Designing a minibinder against UPF0102 protein DCM51_00045

The landmark of this site is a tryptophan on a helix of the target, UPF0102 protein DCM51_00045 from an Actinomycetes bacterium. A 67-residue minibinder lays two helices around it. All structures and binding changes here are computed predictions, and none has been checked by measurement.

Target sequence: MVPTPSHLLLGRWGEDLAASQLAALGWTILARQWRCPQGEADLIARDVDTGDLVVCEVKTRSSTRFGSPLEAITPQRMRRLQCVAYEWMRRFGHHGPVRIDAMAIIAPHDGSAVTIEHRRGLQ

Starting binder: MSEEEKEKEKEEFRKWFEGFARGFRQAAKQAEEQAAKLGSKESKETAEKYVRQMMQSFQRTAEEEFQ

Here is the predicted structure of the unmutated complex.
């Protein structure tokens, strides 16, 4: 019987990879899995090129059969992420622009290449 | 479970694990190469930290399978 990777494990691996991707761009990772009364953000970072505070939603799947994972981010989820970003700004004194990004990671279980799509500025 | 059945399950897990690990490691290598292009030691070390965390999670998963 083959152990099935839980969606939690795949998501955790995807978030680690996403953090490494943002760090590789020279961005500062300010928080991971940050929670507040308005919700939770997977990654909060500062875009080194624009100065934006970025909340990055990470979606990890093993297939693209039903389109990009980024197409499943609802307007309600977007609003929630914006609220989380403003709460982070309020608590930690950020004064620059806020941006919501998403990162779709497709990691096929057959071992073929992982693909990463970083969609900047979903709002 | 027979010894042959145990060996088949270990091989199937190994293939599953190696598939995901290969894909994630290759993507992480690309990130480390990008960080090297920036010339920032801090960016390289940070990217490497998160890759190590991911690989440690892979190792823990493998160990739990064989308990």
């Amino acid at each position: 019987m083959v152990p099935t990777p839980s969606h939690l494990l795949l998501g955790r691996w995807g978030e680690d990879l996403a953090a490494s991707q943002l760090a590789a761009l020279g961005w500062t990772i300010l928080a991971r899995q940050w929670r507040c009364p308005q919700g939770e953000a997977d990654l909060i970072a500062r875009d080194v090129d624009t100065g934006d505070l970025v909340v990055c939603e990470v979606k990890t799947r093993s297939s693209t059969r039903f389109g990009s994972p980024l197409e499943a981010i609802t307007p309600q989820r977007m609003r929630r992420l914006q609220c989380v970003a403003y709460e982070w700004m309020r608590r930690f004194g950020h004064h620059g622009p806020v941006r919501i990004d998403a990162m779709a990671i497709i990691a096929p279980h057959d071992g073929s290449a992982v693909t990463i799509e970083h969609r900047r500025g979903l709002q | 479970m027979s010894e042959e059945e145990k060996e088949k399950e270990k091989e199937e897990f190994r293939k599953w694990f190696e598939g995901f690990a290969r894909g994630f490691r290759q993507a992480a290598k690309q990130a480390e190469e990008q960080a090297a292009k920036l010339g920032s030691k801090e960016s390289k070390e940070t990217a490497e930290k998160y890759v190590r965390q991911m690989m440690q999670s892979f190792q823990r998963t493998a160990e739990e399978e064989f308990q």

That tryptophan is the target's Trp13. Edited residues always belong to the binder, and the residues they touch belong to the target.

The first variant changes glycine 23 to arginine and methionine 54 to alanine. Gly23, on the first helix, grazes target Ser112 and Val114, while Met54, on the second, rests on Asp16. Predicted binding goes down sharply, and no reliable complex emerges. Arginine may be too bulky here, or alanine may leave a gap.

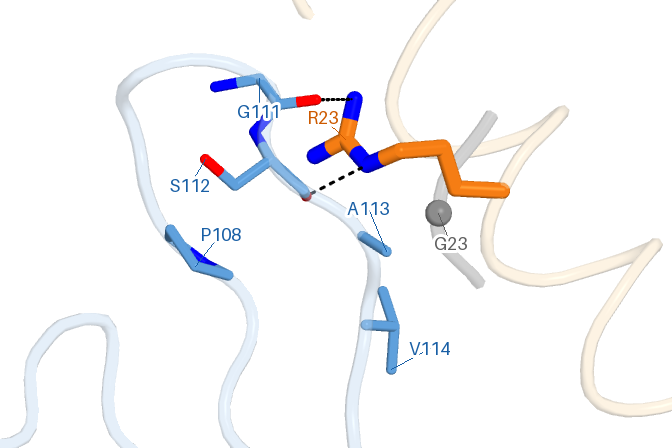
Glycine 23 to arginine near target Gly111 to Val114, with the old side chain gray, the new one orange and target residues blue. In every panel, a dashed line is a polar contact in that particular model; only those that persist from model to model count as bonds in the text.

Next comes tyrosine 50 to valine, replacing a second-helix ring that lies against target Ala19, Ser20, Ile29 and Arg32. With valine in place, the binder roughly matches the best design so far in predicted binding, and the starting design stays. Val50 touches only Asp16 and Ser20, so the ring seems dispensable.

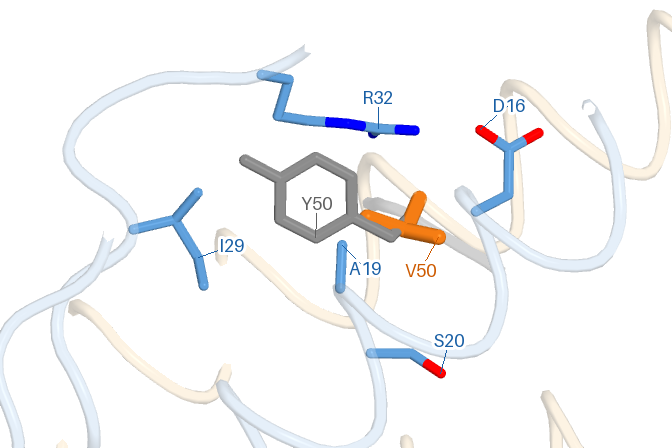
Tyrosine 50 to valine among target Asp16, Ala19, Ser20, Ile29 and Arg32.

Phenylalanine 24 to tyrosine is paired with phenylalanine 58 to tryptophan. Phe24 nestles among target Leu10, Trp13, Gly14, Leu17 and Ala107, and Phe58 meets Trp13. Relative to the best design so far, this variant probably binds far worse. Its position on the target is uncertain. Burying a hydroxyl in a greasy pocket could be costly, as could the larger ring at 58.

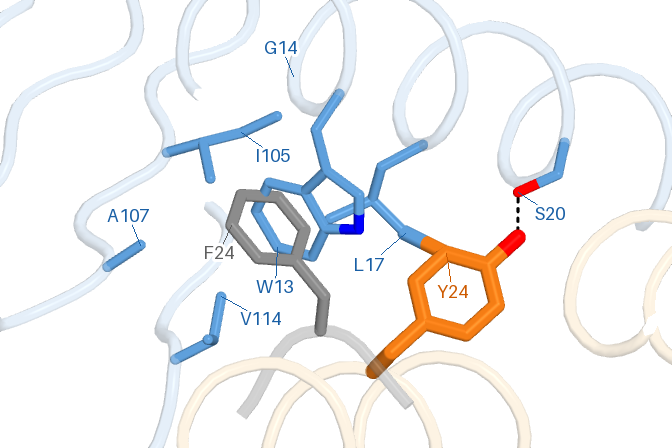
Phenylalanine 24 to tyrosine beside target Trp13, Gly14, Leu17 and Ala107.

The following variant combines glycine 19 to alanine, leucine 38 to phenylalanine and tyrosine 50 to asparagine. Gly19 skims target His109 and Gly111, Leu38 touches Leu25, and Tyr50 sits as before. Predicted affinity turns out much lower, with no dependable docking. Since valine is tolerated at 50, losing the ring alone is an unlikely explanation.

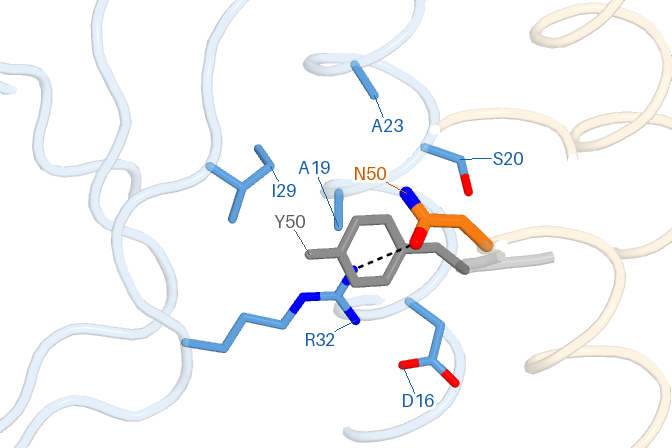
Tyrosine 50 to asparagine near target Ala19, Ser20, Ile29 and Arg32.

Alanine 35 to valine enlarges a first-helix residue facing target Ala24. Modelled binding goes down. Val35 keeps that contact, but the binder's Trp16, Phe20 and Phe24 each lose a partner, suggesting that the extra bulk shifts the helix.

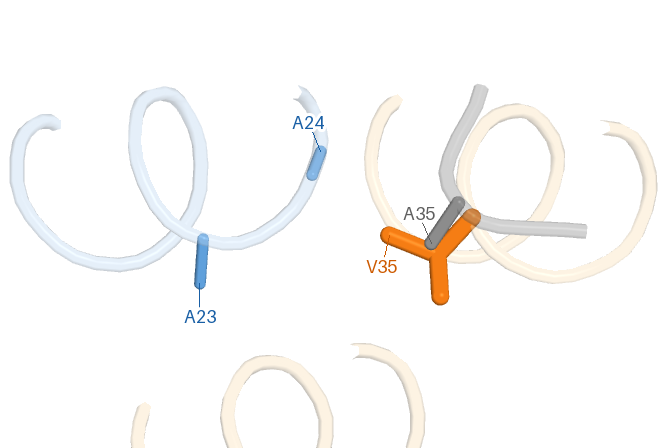
Alanine 35 to valine beside target Ala23 and Ala24.

One turn back, alanine 31 to glutamate alters a residue touching target Gln21. With glutamate in place, the binder is predicted to underperform the best design so far by a wide margin. No convincing complex forms, perhaps because a long, charged side chain is hard to bury between helices.

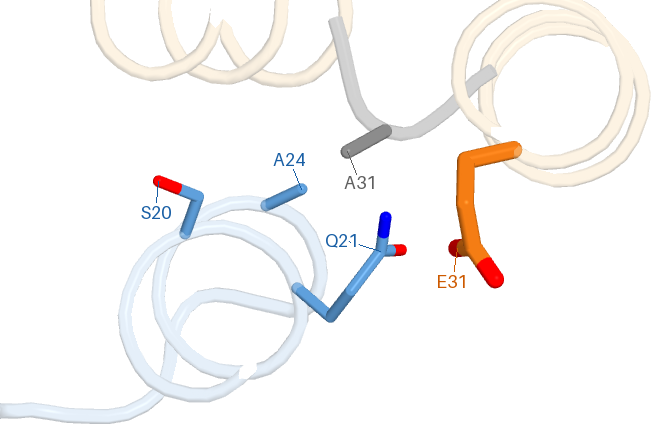
Alanine 31 to glutamate near target Ser20, Gln21 and Ala24.

Another variant takes alanine 31 to valine and threonine 61 to valine. Ala31 touches target Gln21, while Thr61, on the second helix, only brushes Leu9 and Trp13. This pair is expected to bind far better, and becomes the best design so far. Val31 reaches both Ser20 and Gln21, and Val61 settles against Leu9. Both plausibly add snug nonpolar packing, though their shares cannot be separated.

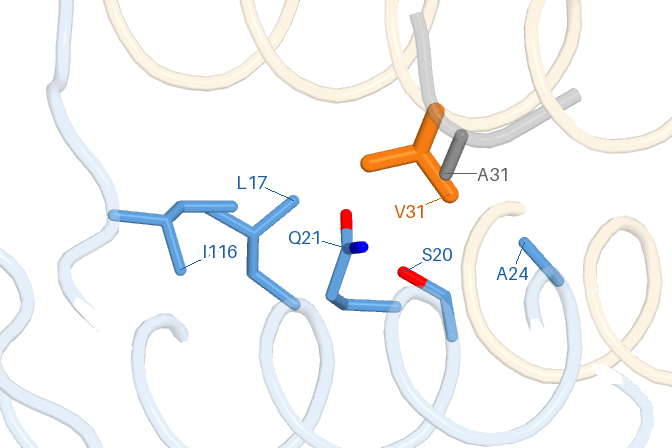
Alanine 31 to valine among target Leu17, Ser20, Gln21 and Ala24.

Methionine 54 to glutamine comes with glutamate 65 to isoleucine. Met54 now lies on target Trp13 and Asp16, and Glu65 hardly reaches Pro3. Computed affinity turns out much lower, without a trustworthy bound structure. A polar amide may cover the tryptophan poorly, though the isoleucine could also contribute.

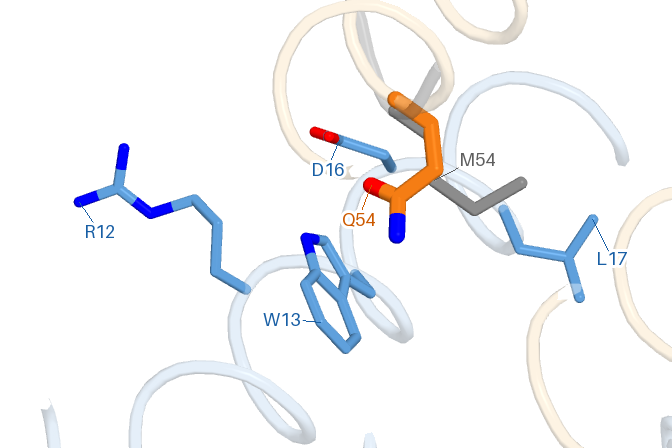
Methionine 54 to glutamine near target Arg12, Trp13, Asp16 and Leu17.

Then phenylalanine 20 to leucine joins alanine 47 to glycine. Phe20 spans target Leu10, Trp13, Ser62 and Ala107 to His109, and Ala47 meets Ala23 and Ala24. Predicted binding goes down. Leu20 loses Ser62, Pro108 and His109, while Gly47 makes only glancing contact. Both edits remove packing surface, and glycine may also loosen the helix.

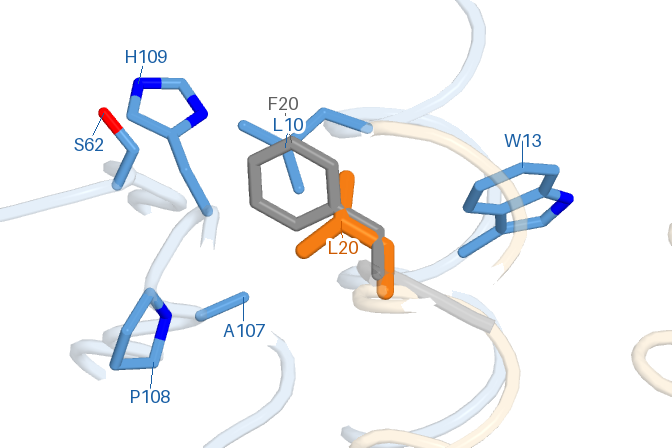
Phenylalanine 20 to leucine among target Leu10, Trp13, Ser62 and Ala107 to His109.

Glycine 19 to asparagine adds a side chain where the binder has only a backbone hydrogen bond to target Gly111. With asparagine in place, the binder outperforms the best design so far in the prediction, and the edit is kept. Asn19 hydrogen bonds to the His109 backbone and leans on Asp110 and Gly111. Binder Gly23 and Gln26 also gain bonds to the backbones of Val114 and Ala113, respectively. The helix seems to fasten onto this loop's exposed polar groups.

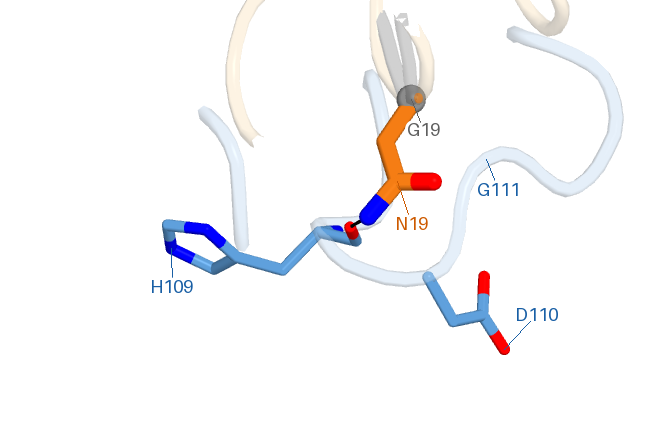
Glycine 19 to asparagine beside target His109, Asp110 and Gly111.

Leucine 38 to methionine accompanies methionine 54 to arginine. Leu38 now has no lasting target contact, while Met54 covers Trp13 and Asp16. Relative to the best design so far, the pair probably binds far worse, and cannot be placed reliably. Each Met54 replacement has coincided with such a collapse, which implicates it, although none is tested alone.

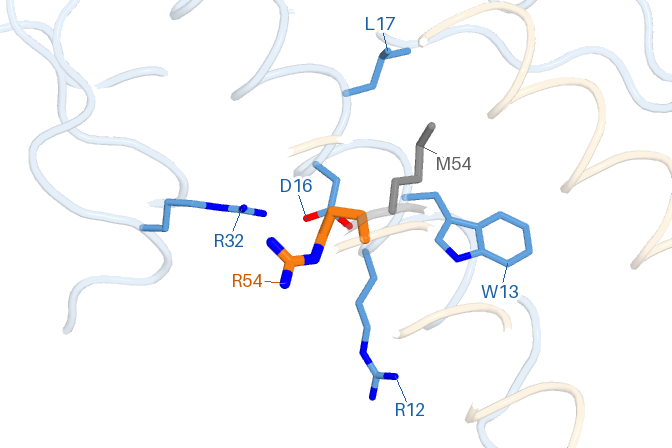
Methionine 54 to arginine, laid onto the earlier design's pose, near target Arg12, Trp13, Asp16 and Arg32.

Phenylalanine 13 to tyrosine is tried with serine 43 to glutamate. The binder's Phe13 rests on target Leu9, and Ser43 grazes Ala23 and Gly26. Predicted affinity turns out lower. Tyr13 moves to Pro3 and bonds to the Thr4 backbone, while Glu43 stays peripheral. The loop bonds from binder Gly23 to Val114 and Gln26 to Ala113 disappear, possibly outweighing the new one.

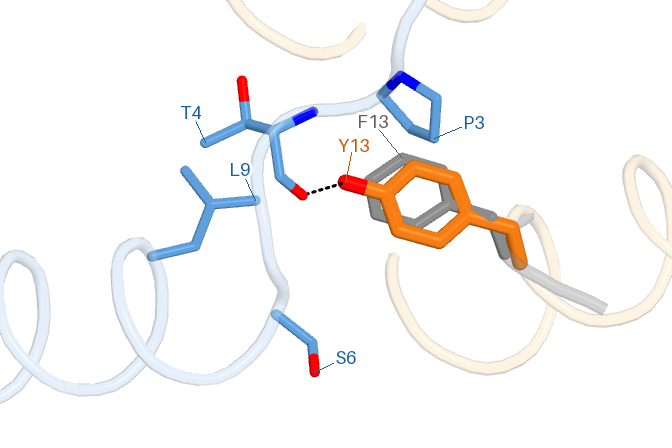
Phenylalanine 13 to tyrosine near target Pro3, Thr4, Ser6 and Leu9.

Asparagine 19 to arginine revisits the residue touching target His109, Asp110 and Gly111. Modelled binding stays about level, and asparagine is retained. Arg19 preserves the His109 backbone bond and the Asp110 contact, suggesting that donating a hydrogen bond matters more than charge.

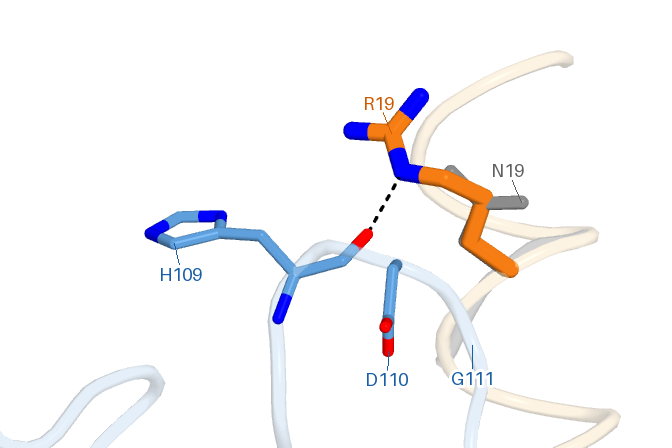
Asparagine 19 to arginine beside target His109, Asp110 and Gly111.

Phenylalanine 17 to serine is combined with leucine 38 to phenylalanine. Phe17 lies against target Trp13, and Leu38 has no regular partner. With both in place, the binder is predicted to underperform the best design so far. Ser17 scarcely reaches Trp13, Phe38 finds no steady contact, and the bonds to target Ala113 and Val114 vanish again. Uncovering the tryptophan is a plausible cause.

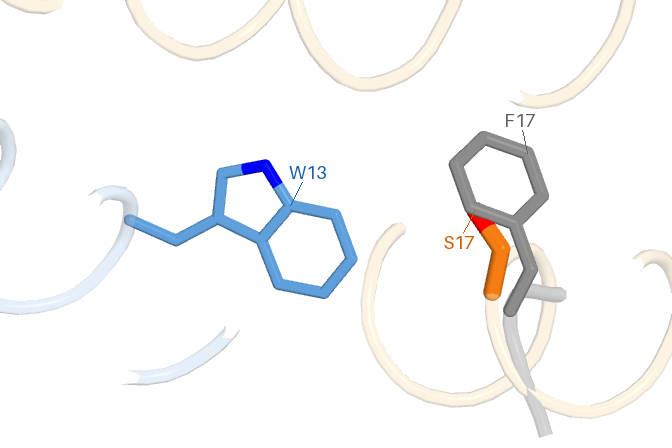
Phenylalanine 17 to serine beside target Trp13.

The next variant takes tryptophan 16 to tyrosine, alanine 27 to valine and valine 31 to threonine. Trp16 touches target Ser6, Leu9 and Trp13, Ala27 touches Leu17 and Val114, and Val31 touches Ser20. The trio is expected to bind far worse. Tyr16 shifts to Val2 and Thr4, Val27 keeps the same partners, and Thr31 gains a hydrogen bond to Gln21. Leaving Leu9 and Trp13 may cost more than that bond repays, but no edit is isolated.

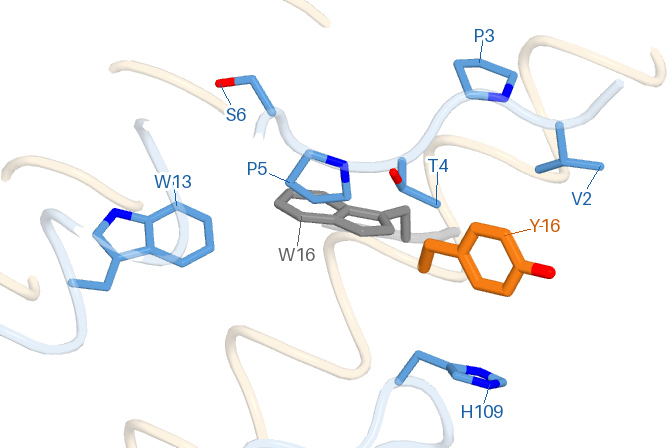
Tryptophan 16 to tyrosine near target Val2 to Ser6, Trp13 and His109.

Alanine 21 to threonine, leucine 38 to asparagine and tyrosine 50 to histidine arrive together. Ala21 just brushes target Trp13, Leu38 lacks steady contact, and Tyr50 lies on Ala19, Ser20, Ala23 and Ile29. Computed affinity turns out higher, so all three carry forward. Thr21 presses against Trp13, His50 keeps Ala19 and Ser20 while hydrogen bonding to Arg32, and Asn38 remains free. Either new interaction could account for the gain.

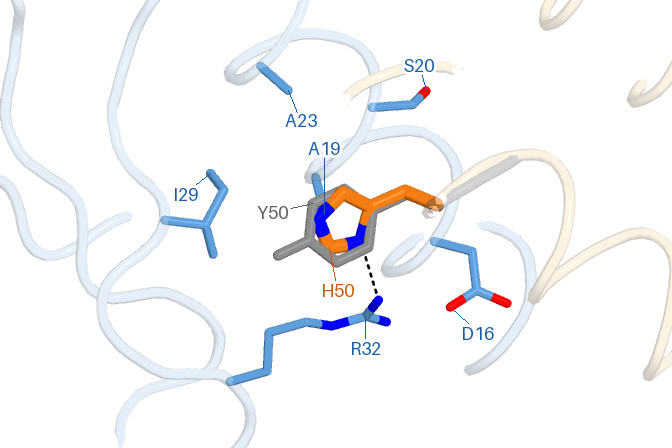
Tyrosine 50 to histidine among target Ala19, Ser20, Ala23, Ile29 and Arg32.

Asparagine 38 to tyrosine puts a ring at that unengaged position. Predicted binding stays essentially put, and asparagine remains. Tyr38 also finds no lasting partner, which probably explains the indifference.

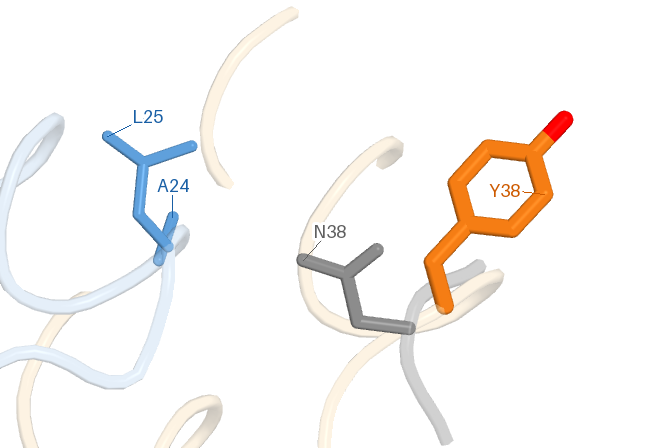
Asparagine 38 to tyrosine near target Ala24 and Leu25.

The best design overall carries Asn19, Thr21, Val31, Asn38, His50 and Val61. It has a confidently modelled interface and is predicted to bind far better than the start.

Final binder: MSEEEKEKEKEEFRKWFENFTRGFRQAAKQVEEQAAKNGSKESKETAEKHVRQMMQSFQRVAEEEFQ

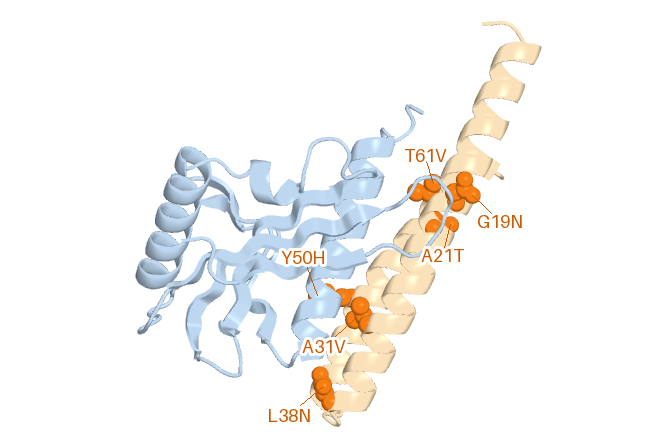
The final complex, with the target pale blue, the binder pale orange and side chains that differ from the start as orange spheres.

The predictions favor enclosing target Trp13 in mostly nonpolar side chains, here the binder's Trp16, Phe17, Thr21, Phe24, Met54 and Phe58, with Phe20 bridging from Leu10 to the loop. Along the target's helix, they favor compact nonpolar binder residues: valine at 31 and 61, and alanine at 35 and 47. At the edges they favor hydrogen bonds, from asparagine or arginine at 19, Gly23 and Gln26 to the backbone of the target's loop, and possibly from His50 to Arg32. Binder position 38 appears to contribute little.

The clearest things to avoid are glutamate at binder position 31 and extra bulk at 35. On the evidence of combined edits only, the predictions also discourage replacing Met54, crowding Gly23, and shrinking or adding hydroxyls to the aromatic residues around the target's tryptophan.